User: The target is the sporulation protein YqfC from Clostridia: MSWEPKKTAVSALGLPRDVILGDVLISFVGRSQVNVENYRSILIYTDTLIKLQARNCKVVIHGARLKIDYYTAEEMKITGQVGSLEFET

The starting antibody Fv, numbered sequentially along each chain: VH: EVQLQQSGPELVKPGASVKISCKASGYDITESAMNWVKQSHGKSLEWIGDILPSVDLTSYNQKFKARATLTVDKSSSTAYMELRSLTSEDSAVYYCVKINFDGDRGELIAVWGTGTTVTVSS VL: DIVMTQSPASLAVSLGQRATISCRASKSVTHRGRNKLHWYQQKPGQPPKLLIYLASKLHSGVPVRFSGSGSGTDFTLNIHPVEEEDVATYYCQHRGRTQLTFGSGTKLEIK

The two are predicted to dock like this:
């Protein structure tokens, strides 16, 4: 069950929600780059499919020539030709 | 409780290689990256690299990239760091370090191994 | 690559007084309001242990006499009051996109 009081308190204090709540943050540079923050683990990594575990979902990225350019404990940069991104629960 | 038990001290000759083990217990070694860090006699800590075993990704400090190899044996829950072409400057204590971010608690986790002293004979 | 410079390299502080340790990064380590700067304590003969993460958050079990502050490029670790068990070397640490770096270390002694 999602919890709601923490989200409400974060909004009232004006803090960035993704920093406090650990929600996955996904940003794009066109279809050539995807940056993912607050991921937990990498489940699948191929040149056509990258699947990540996030807090409340899995992030599934389909494409061609997909490559993890760099990663840290909580962020990564994916390059290549991004075809689609979907969430699984 | 997460614990990282490292192999014992090594005395090696210049030009040789050393392979240090780091046995993980208390968690699934594939869940997070394993880092390796060098500490020379009271000096600052130097990161060697990390390995993410679930997908066999590695990152290296450029200083060590030509000489270091990081691997994980998932079946024995053991990470390895091999360092080749040793010189006296490689005499140091080497640590494995589990570093991960617990997204549910918003907390960084860092668990250090017991340390392995490597002495390159002079 | 980011260079982490600590000051002072060593300090001696009387029991019960305040120790202040600085860490300066060569570029900002703040991203989306998250200060990606951490502090470790290494007592003689032991591995380092995490003290403070994300500049100001205490790791579980760390006494409240430790505190951290700062953002961007300038960060501070404070210990008040200093106790005998705090004799150690303190390191700041950052993980960037390609490199993980530690500061040069600050050795704390009791006067």

Reply: All structures and binding outcomes here are computed predictions, not measurements.

User: The first candidate combines VH L52E, VH D104G and VL R95Y. VH Leu52 rests against target Tyr71, VH Asp104 pairs with target Arg40, and VL Arg95 touches target Thr72 and hydrogen-bonds to Tyr71's backbone. Do these edits impair binding?

Reply: Yes, predicted binding is severely impaired, and no reliable pose emerges. Losing hydrophobic packing and two polar links together may be responsible.

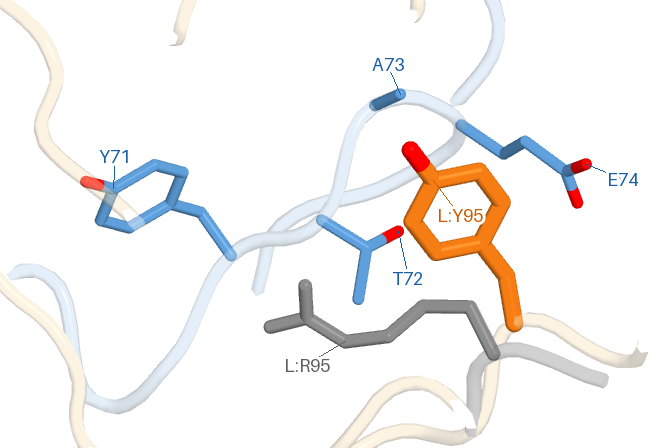
VL R95Y beside target Tyr71 and Thr72, with the old side chain gray, the new one orange and target residues blue. Only one of the repeated predictions is pictured each time, with dashes for its possible hydrogen bonds; the text goes by what most predictions agree on, which may be fewer bonds.

User: VH Phe101 grazes target Ala73 and Glu74. VL Arg95 holds target Tyr71's backbone, while VL Arg97 bonds to target Tyr70 and Glu75. Does VH F101Y with VL R95T and R97W reduce the hold?

Reply: Yes, the modelled hold is reduced. The pose is uncertain, so contacts cannot show which edit is responsible.

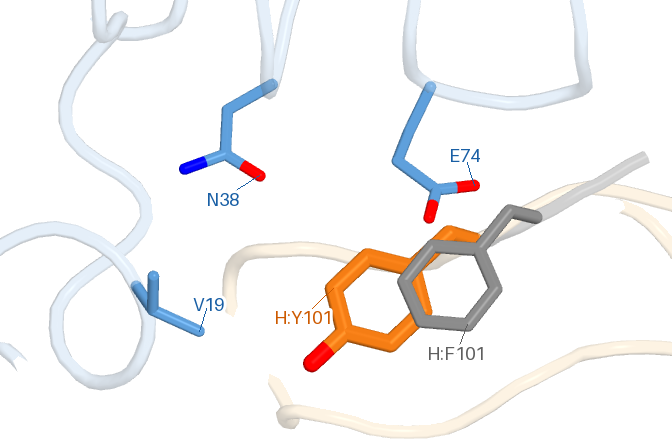
VH F101Y with target Val19, Asn38 and Glu74.

User: VH Val55 sits against target Ile42 and Tyr45. VH V55M would impair recognition. True?

Reply: True, recognition is predicted to suffer. No dependable pose results, but methionine may be too long for a spot that suits compact valine.

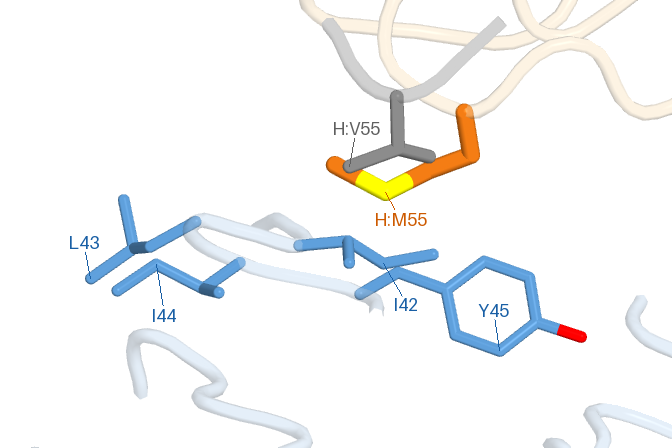
VH V55M with target Ile42, Ile44 and Tyr45.

User: VH Leu57, in CDR-H2, contacts target Tyr45, Ile68 and Tyr71, and its backbone hydrogen-bonds to Tyr71. Does VH L57F impair binding?

Reply: Yes, computed binding is impaired, with no clear placement. A rigid ring may fit this hydrophobic patch less well than branched leucine.

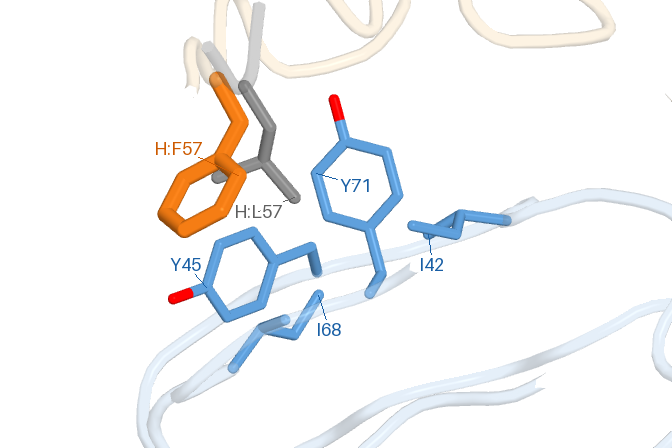
VH L57F with target Tyr45, Ile68 and Tyr71.

User: VH Thr58 brushes target Tyr71, while VL Arg32 touches target Leu25 and pairs with Glu37. Does VH T58Y with VL R32F loosen the hold?

Reply: Yes, a looser hold is expected. The pose is unresolved; losing the salt bridge is a plausible cause, though neither edit is isolated.

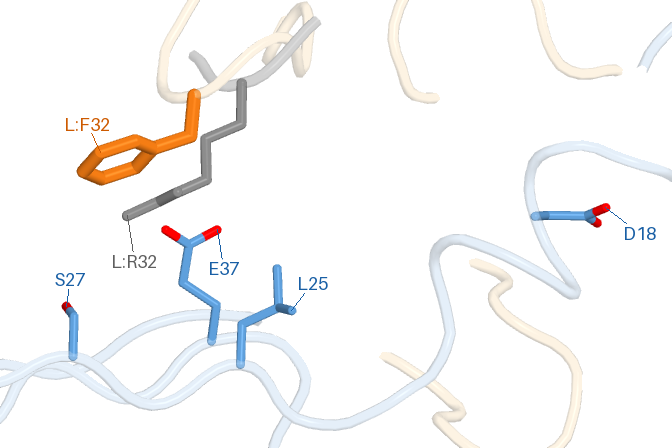
VL R32F with target Leu25 and Glu37.

User: VH Leu52 lies against target Tyr71, and VL Lys36 bridges target Glu74 and Glu75. VH L52H with VL K36L would impair recognition. True?

Reply: True, predicted recognition declines, with no trustworthy pose. Either the more polar histidine or the missing positive charge could contribute. The starting Fv remains the best design so far.

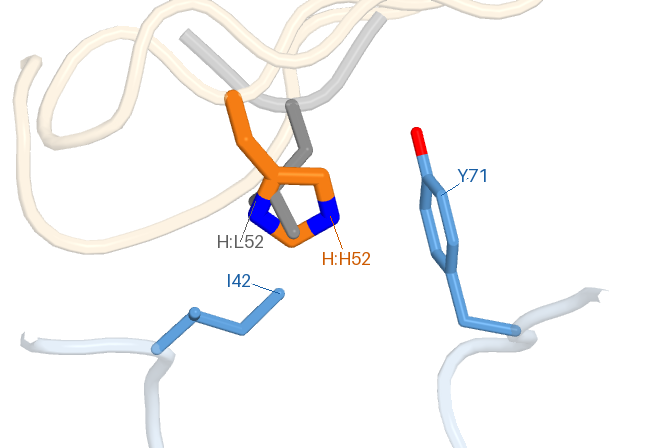
VH L52H with target Ile42 and Tyr71.

User: VH Gly103, in CDR-H3, only skims target Leu21, Gly22 and Arg40. Does VH G103V, with VH L52M at the target Tyr71 contact, impair binding?

Reply: No, predicted binding improves, making this the best design so far. VH Met52 keeps target Tyr71 and adds Ile42, VH Val103 meets target Asn38, Arg40 and Arg55, and VH Phe101 settles against target Glu74. Both edits probably bury more surface, though their shares cannot be separated.

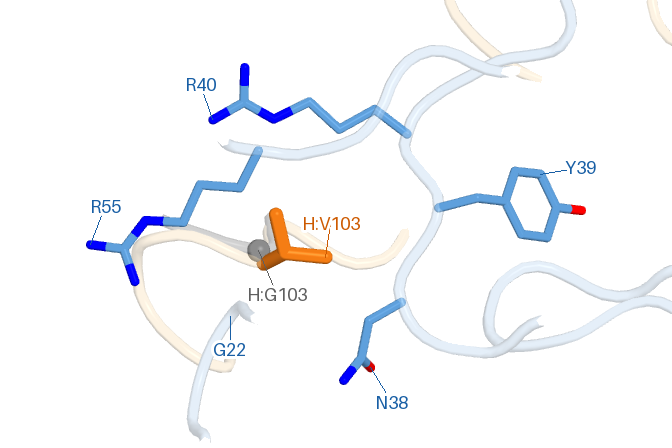
VH G103V with target Asn38, Arg40 and Arg55.

User: In that design, VH Leu57 still contacts target Tyr45, Ile68 and Tyr71, VH Asp104 pairs with target Arg40 and Arg55, and VH Gly106 has no lasting contact. Do VH L57H, D104S and G106Y reduce the hold?

Reply: Yes, the modelled hold is greatly reduced, so the edits are dropped. No reliable pose emerges, but weaker hydrophobic packing and lost salt bridges are plausible causes.

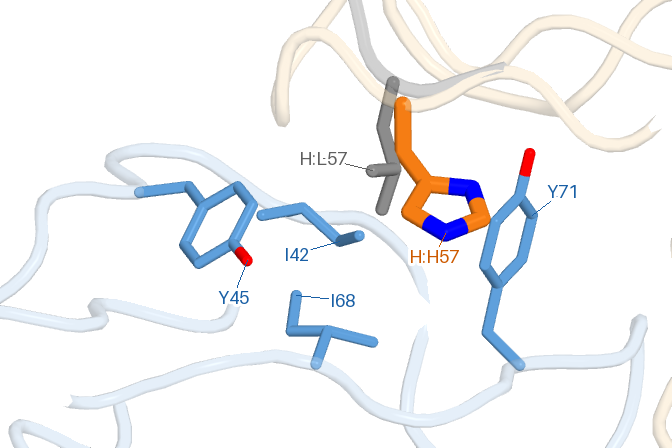
VH L57H laid onto the earlier design's pose, with target Tyr45, Ile68 and Tyr71.

User: VH Phe101 rests on target Glu74. VH F101W would impair recognition. True?

Reply: Not true; recognition is predicted to improve, and the edit is kept. Tryptophan covers target Ala73 as well as Glu74, probably because its larger ring spans more of that loop. Elsewhere, VL Arg97 now lies near the similarly charged target Lys77.

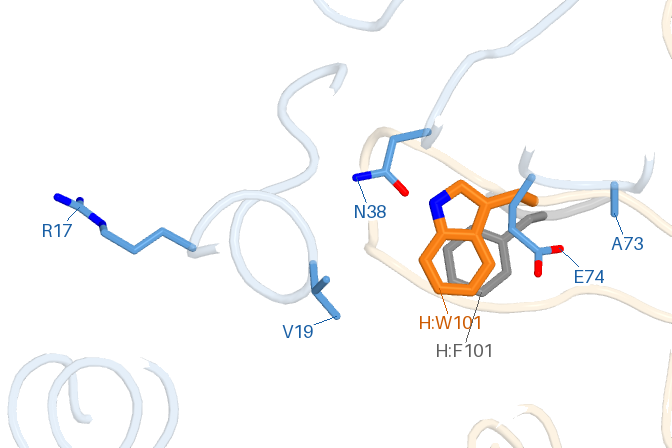
VH F101W with target Asn38, Ala73 and Glu74.

User: Does VH W101Y, replacing that ring over target Ala73 and Glu74, impair binding?

Reply: Yes, computed binding is impaired, so tryptophan stays. Tyrosine touches the same residues but, like phenylalanine, presumably covers less surface.

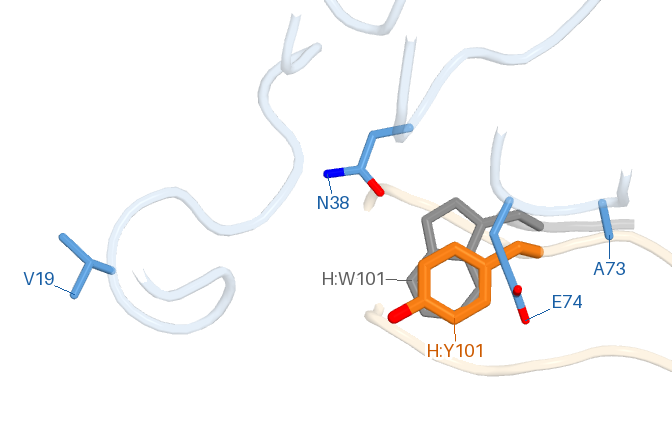
VH W101Y with target Asn38, Ala73 and Glu74.

User: VL Arg95, in CDR-L3, touches target Thr72 and hydrogen-bonds to Tyr71's backbone. Does VL R95P reduce the hold?

Reply: No, the expected hold is about the same, and the edit is not adopted. Proline keeps the Thr72 contact without the hydrogen bond, while VH Trp101 gains target Asn38. The bond seems dispensable, or its loss is offset.

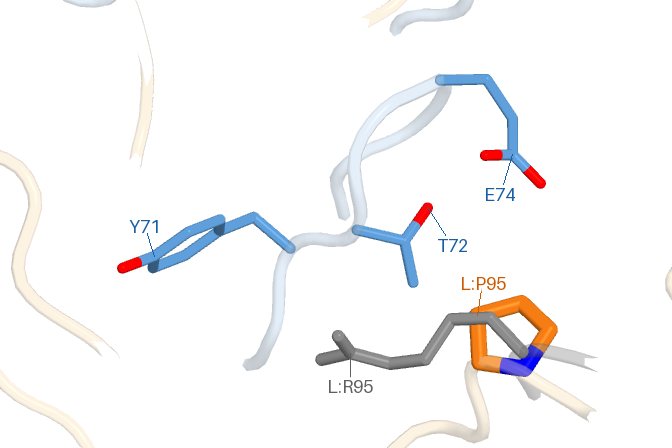
VL R95P with target Tyr71, Thr72 and Glu74.

User: VH Leu57 touches target Tyr45, Ile68 and Tyr71, and VH Asp104 pairs with target Arg40. VH L57I with D104E would impair recognition. True?

Reply: Not true; predicted recognition stays about level, and neither edit is kept. VH Ile57 loses target Ile68, while VH Glu104 retains the salt bridge and touches target Arg55. VH Trp101 and Val103 gain target Asn38 and Tyr39, respectively. Both edits preserve side-chain character, and the gains and losses may cancel.

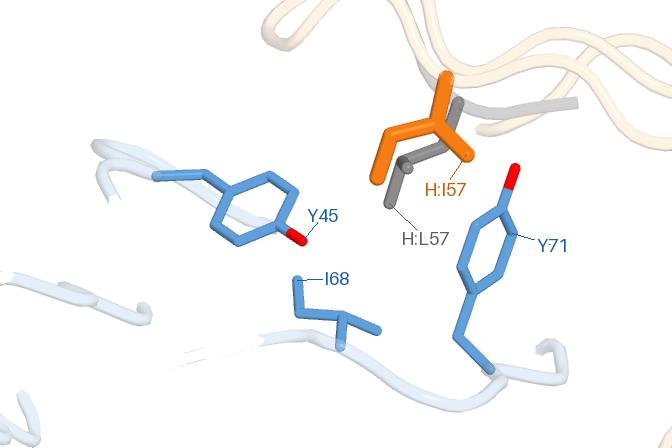
VH L57I with target Tyr45, Ile68 and Tyr71.

User: VL Arg97 lies against target Tyr70, near Lys77. Does VL R97P impair binding?

Reply: No, modelled binding improves, and this candidate becomes the best design so far. Proline keeps the Tyr70 contact and probably relieves repulsion from Lys77. VH Trp101 and Val103 gain target Asn38 and Tyr39, but those contacts also appear in the previous candidate without a net benefit.

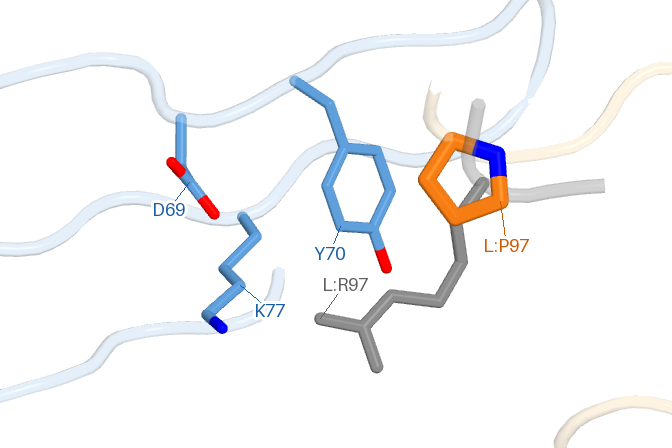
VL R97P with target Tyr70 and Lys77.

User: VH Ala33 grazes target Tyr71, VH Ile99 grazes target Ala73, and VL Thr30 has no stable contact. Do VH A33I, VH I99V and VL T30I reduce the hold?

Reply: No, the predicted hold becomes firmer, and all three carry forward. VH Ile33, in CDR-H1, lies against target Tyr71, Thr72 and Ala73, while VH Val99 and VL Ile30 add no contacts. VL His31 gains packing against target Tyr70, and VL Arg34 loses its hydrogen bond to target Asn38. Better filling beside the target loop may help, but no single edit can be credited.

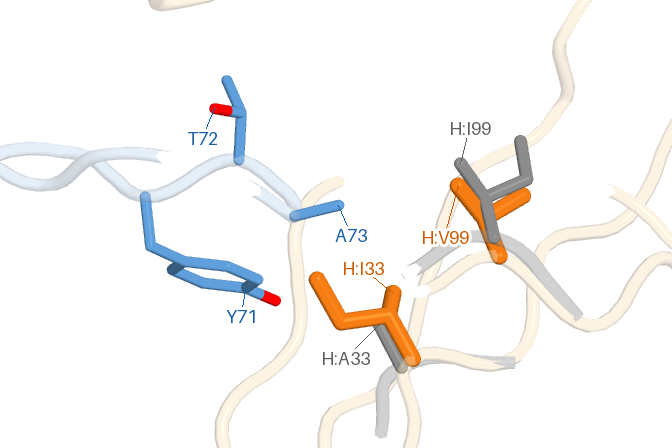
VH A33I and I99V with target Tyr71, Thr72 and Ala73.

User: VH Val55 now contacts target Ile42, Ile44 and Tyr45, VL Arg34 has no steady partner, and VL Lys36 bridges target Glu74 and Glu75. VH V55G with VL R34Y and K36E would impair recognition. True?

Reply: True, computed recognition is impaired, and the candidate is set aside. VH Gly55 scarcely reaches the hydrophobic patch, VL Tyr34 only brushes target Asp18 and Glu37, and VL Glu36 sits near target Glu74. VH Ser54 gains packing on target Ile42, but VL His31 loses its packing on target Tyr70. Lost hydrophobic contact and charge repulsion probably contribute.

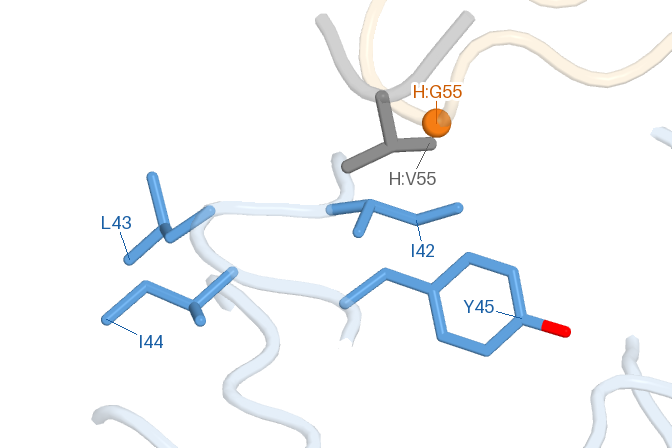
VH V55G with target Ile42, Ile44 and Tyr45.

User: VL His59, in CDR-L2, makes no lasting target contact. Does VL H59A impair binding?

Reply: No, predicted binding is essentially intact, probably because alanine makes no steady contact either. The edit is not kept.

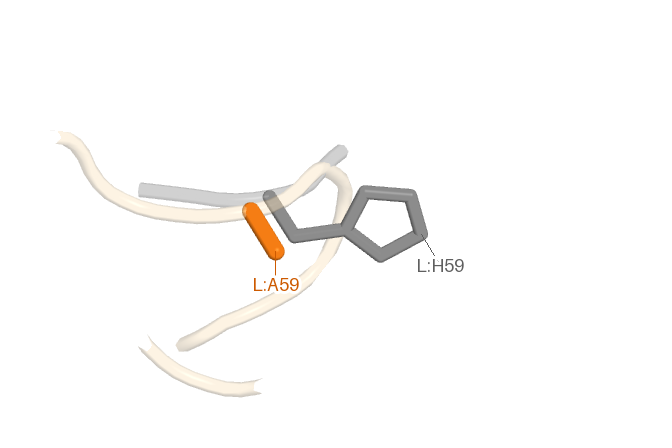
VL H59A, with no target residue close enough to draw.

User: Which design is best overall?

Reply: The one carrying VH A33I, L52M, I99V, F101W and G103V with VL T30I and R97P. It has a confidently modelled interface and is predicted to bind far better than the start.

Its sequence: VH: EVQLQQSGPELVKPGASVKISCKASGYDITESIMNWVKQSHGKSLEWIGDIMPSVDLTSYNQKFKARATLTVDKSSSTAYMELRSLTSEDSAVYYCVKVNWDVDRGELIAVWGTGTTVTVSS VL: DIVMTQSPASLAVSLGQRATISCRASKSVIHRGRNKLHWYQQKPGQPPKLLIYLASKLHSGVPVRFSGSGSGTDFTLNIHPVEEEDVATYYCQHRGPTQLTFGSGTKLEIK

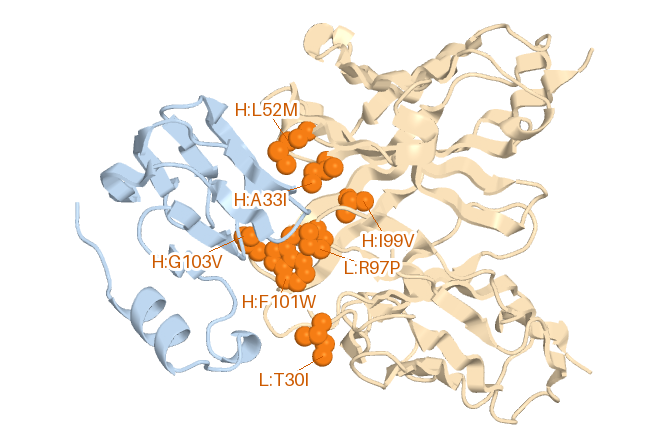
The final complex, with the target pale blue, the binder pale orange and side chains that differ from the start as orange spheres.

User: What does this target want from a binder?

Reply: The predictions favor hydrophobic side chains around target Tyr71 and the neighboring Ile42 and Tyr45, supplied by VH Ile33, Met52, Val55 and Leu57. VH Asp50 and Ser54 add hydrogen bonds to target Tyr71 and the Ile42 backbone. In CDR-H3, they favor a broad tryptophan at VH 101 over target Asn38, Ala73 and Glu74, with VH Val103 filling space by target Arg40.

Favored charges complement the target: an acid at VH 104 facing Arg40 and Arg55, VL Lys36 facing Glu74 and Glu75, and VL Arg32 facing Glu37. Near target Tyr70 and Lys77, uncharged proline at VL 97 is preferred to arginine.

The predictions argue against methionine at VH 55, phenylalanine at VH 57 and smaller rings at VH 101. Removing the salt bridges at VH 104, VL 32 or VL 36, or putting polar residues at VH 52 or 57, also looks unfavorable, though that evidence comes only from combined edits.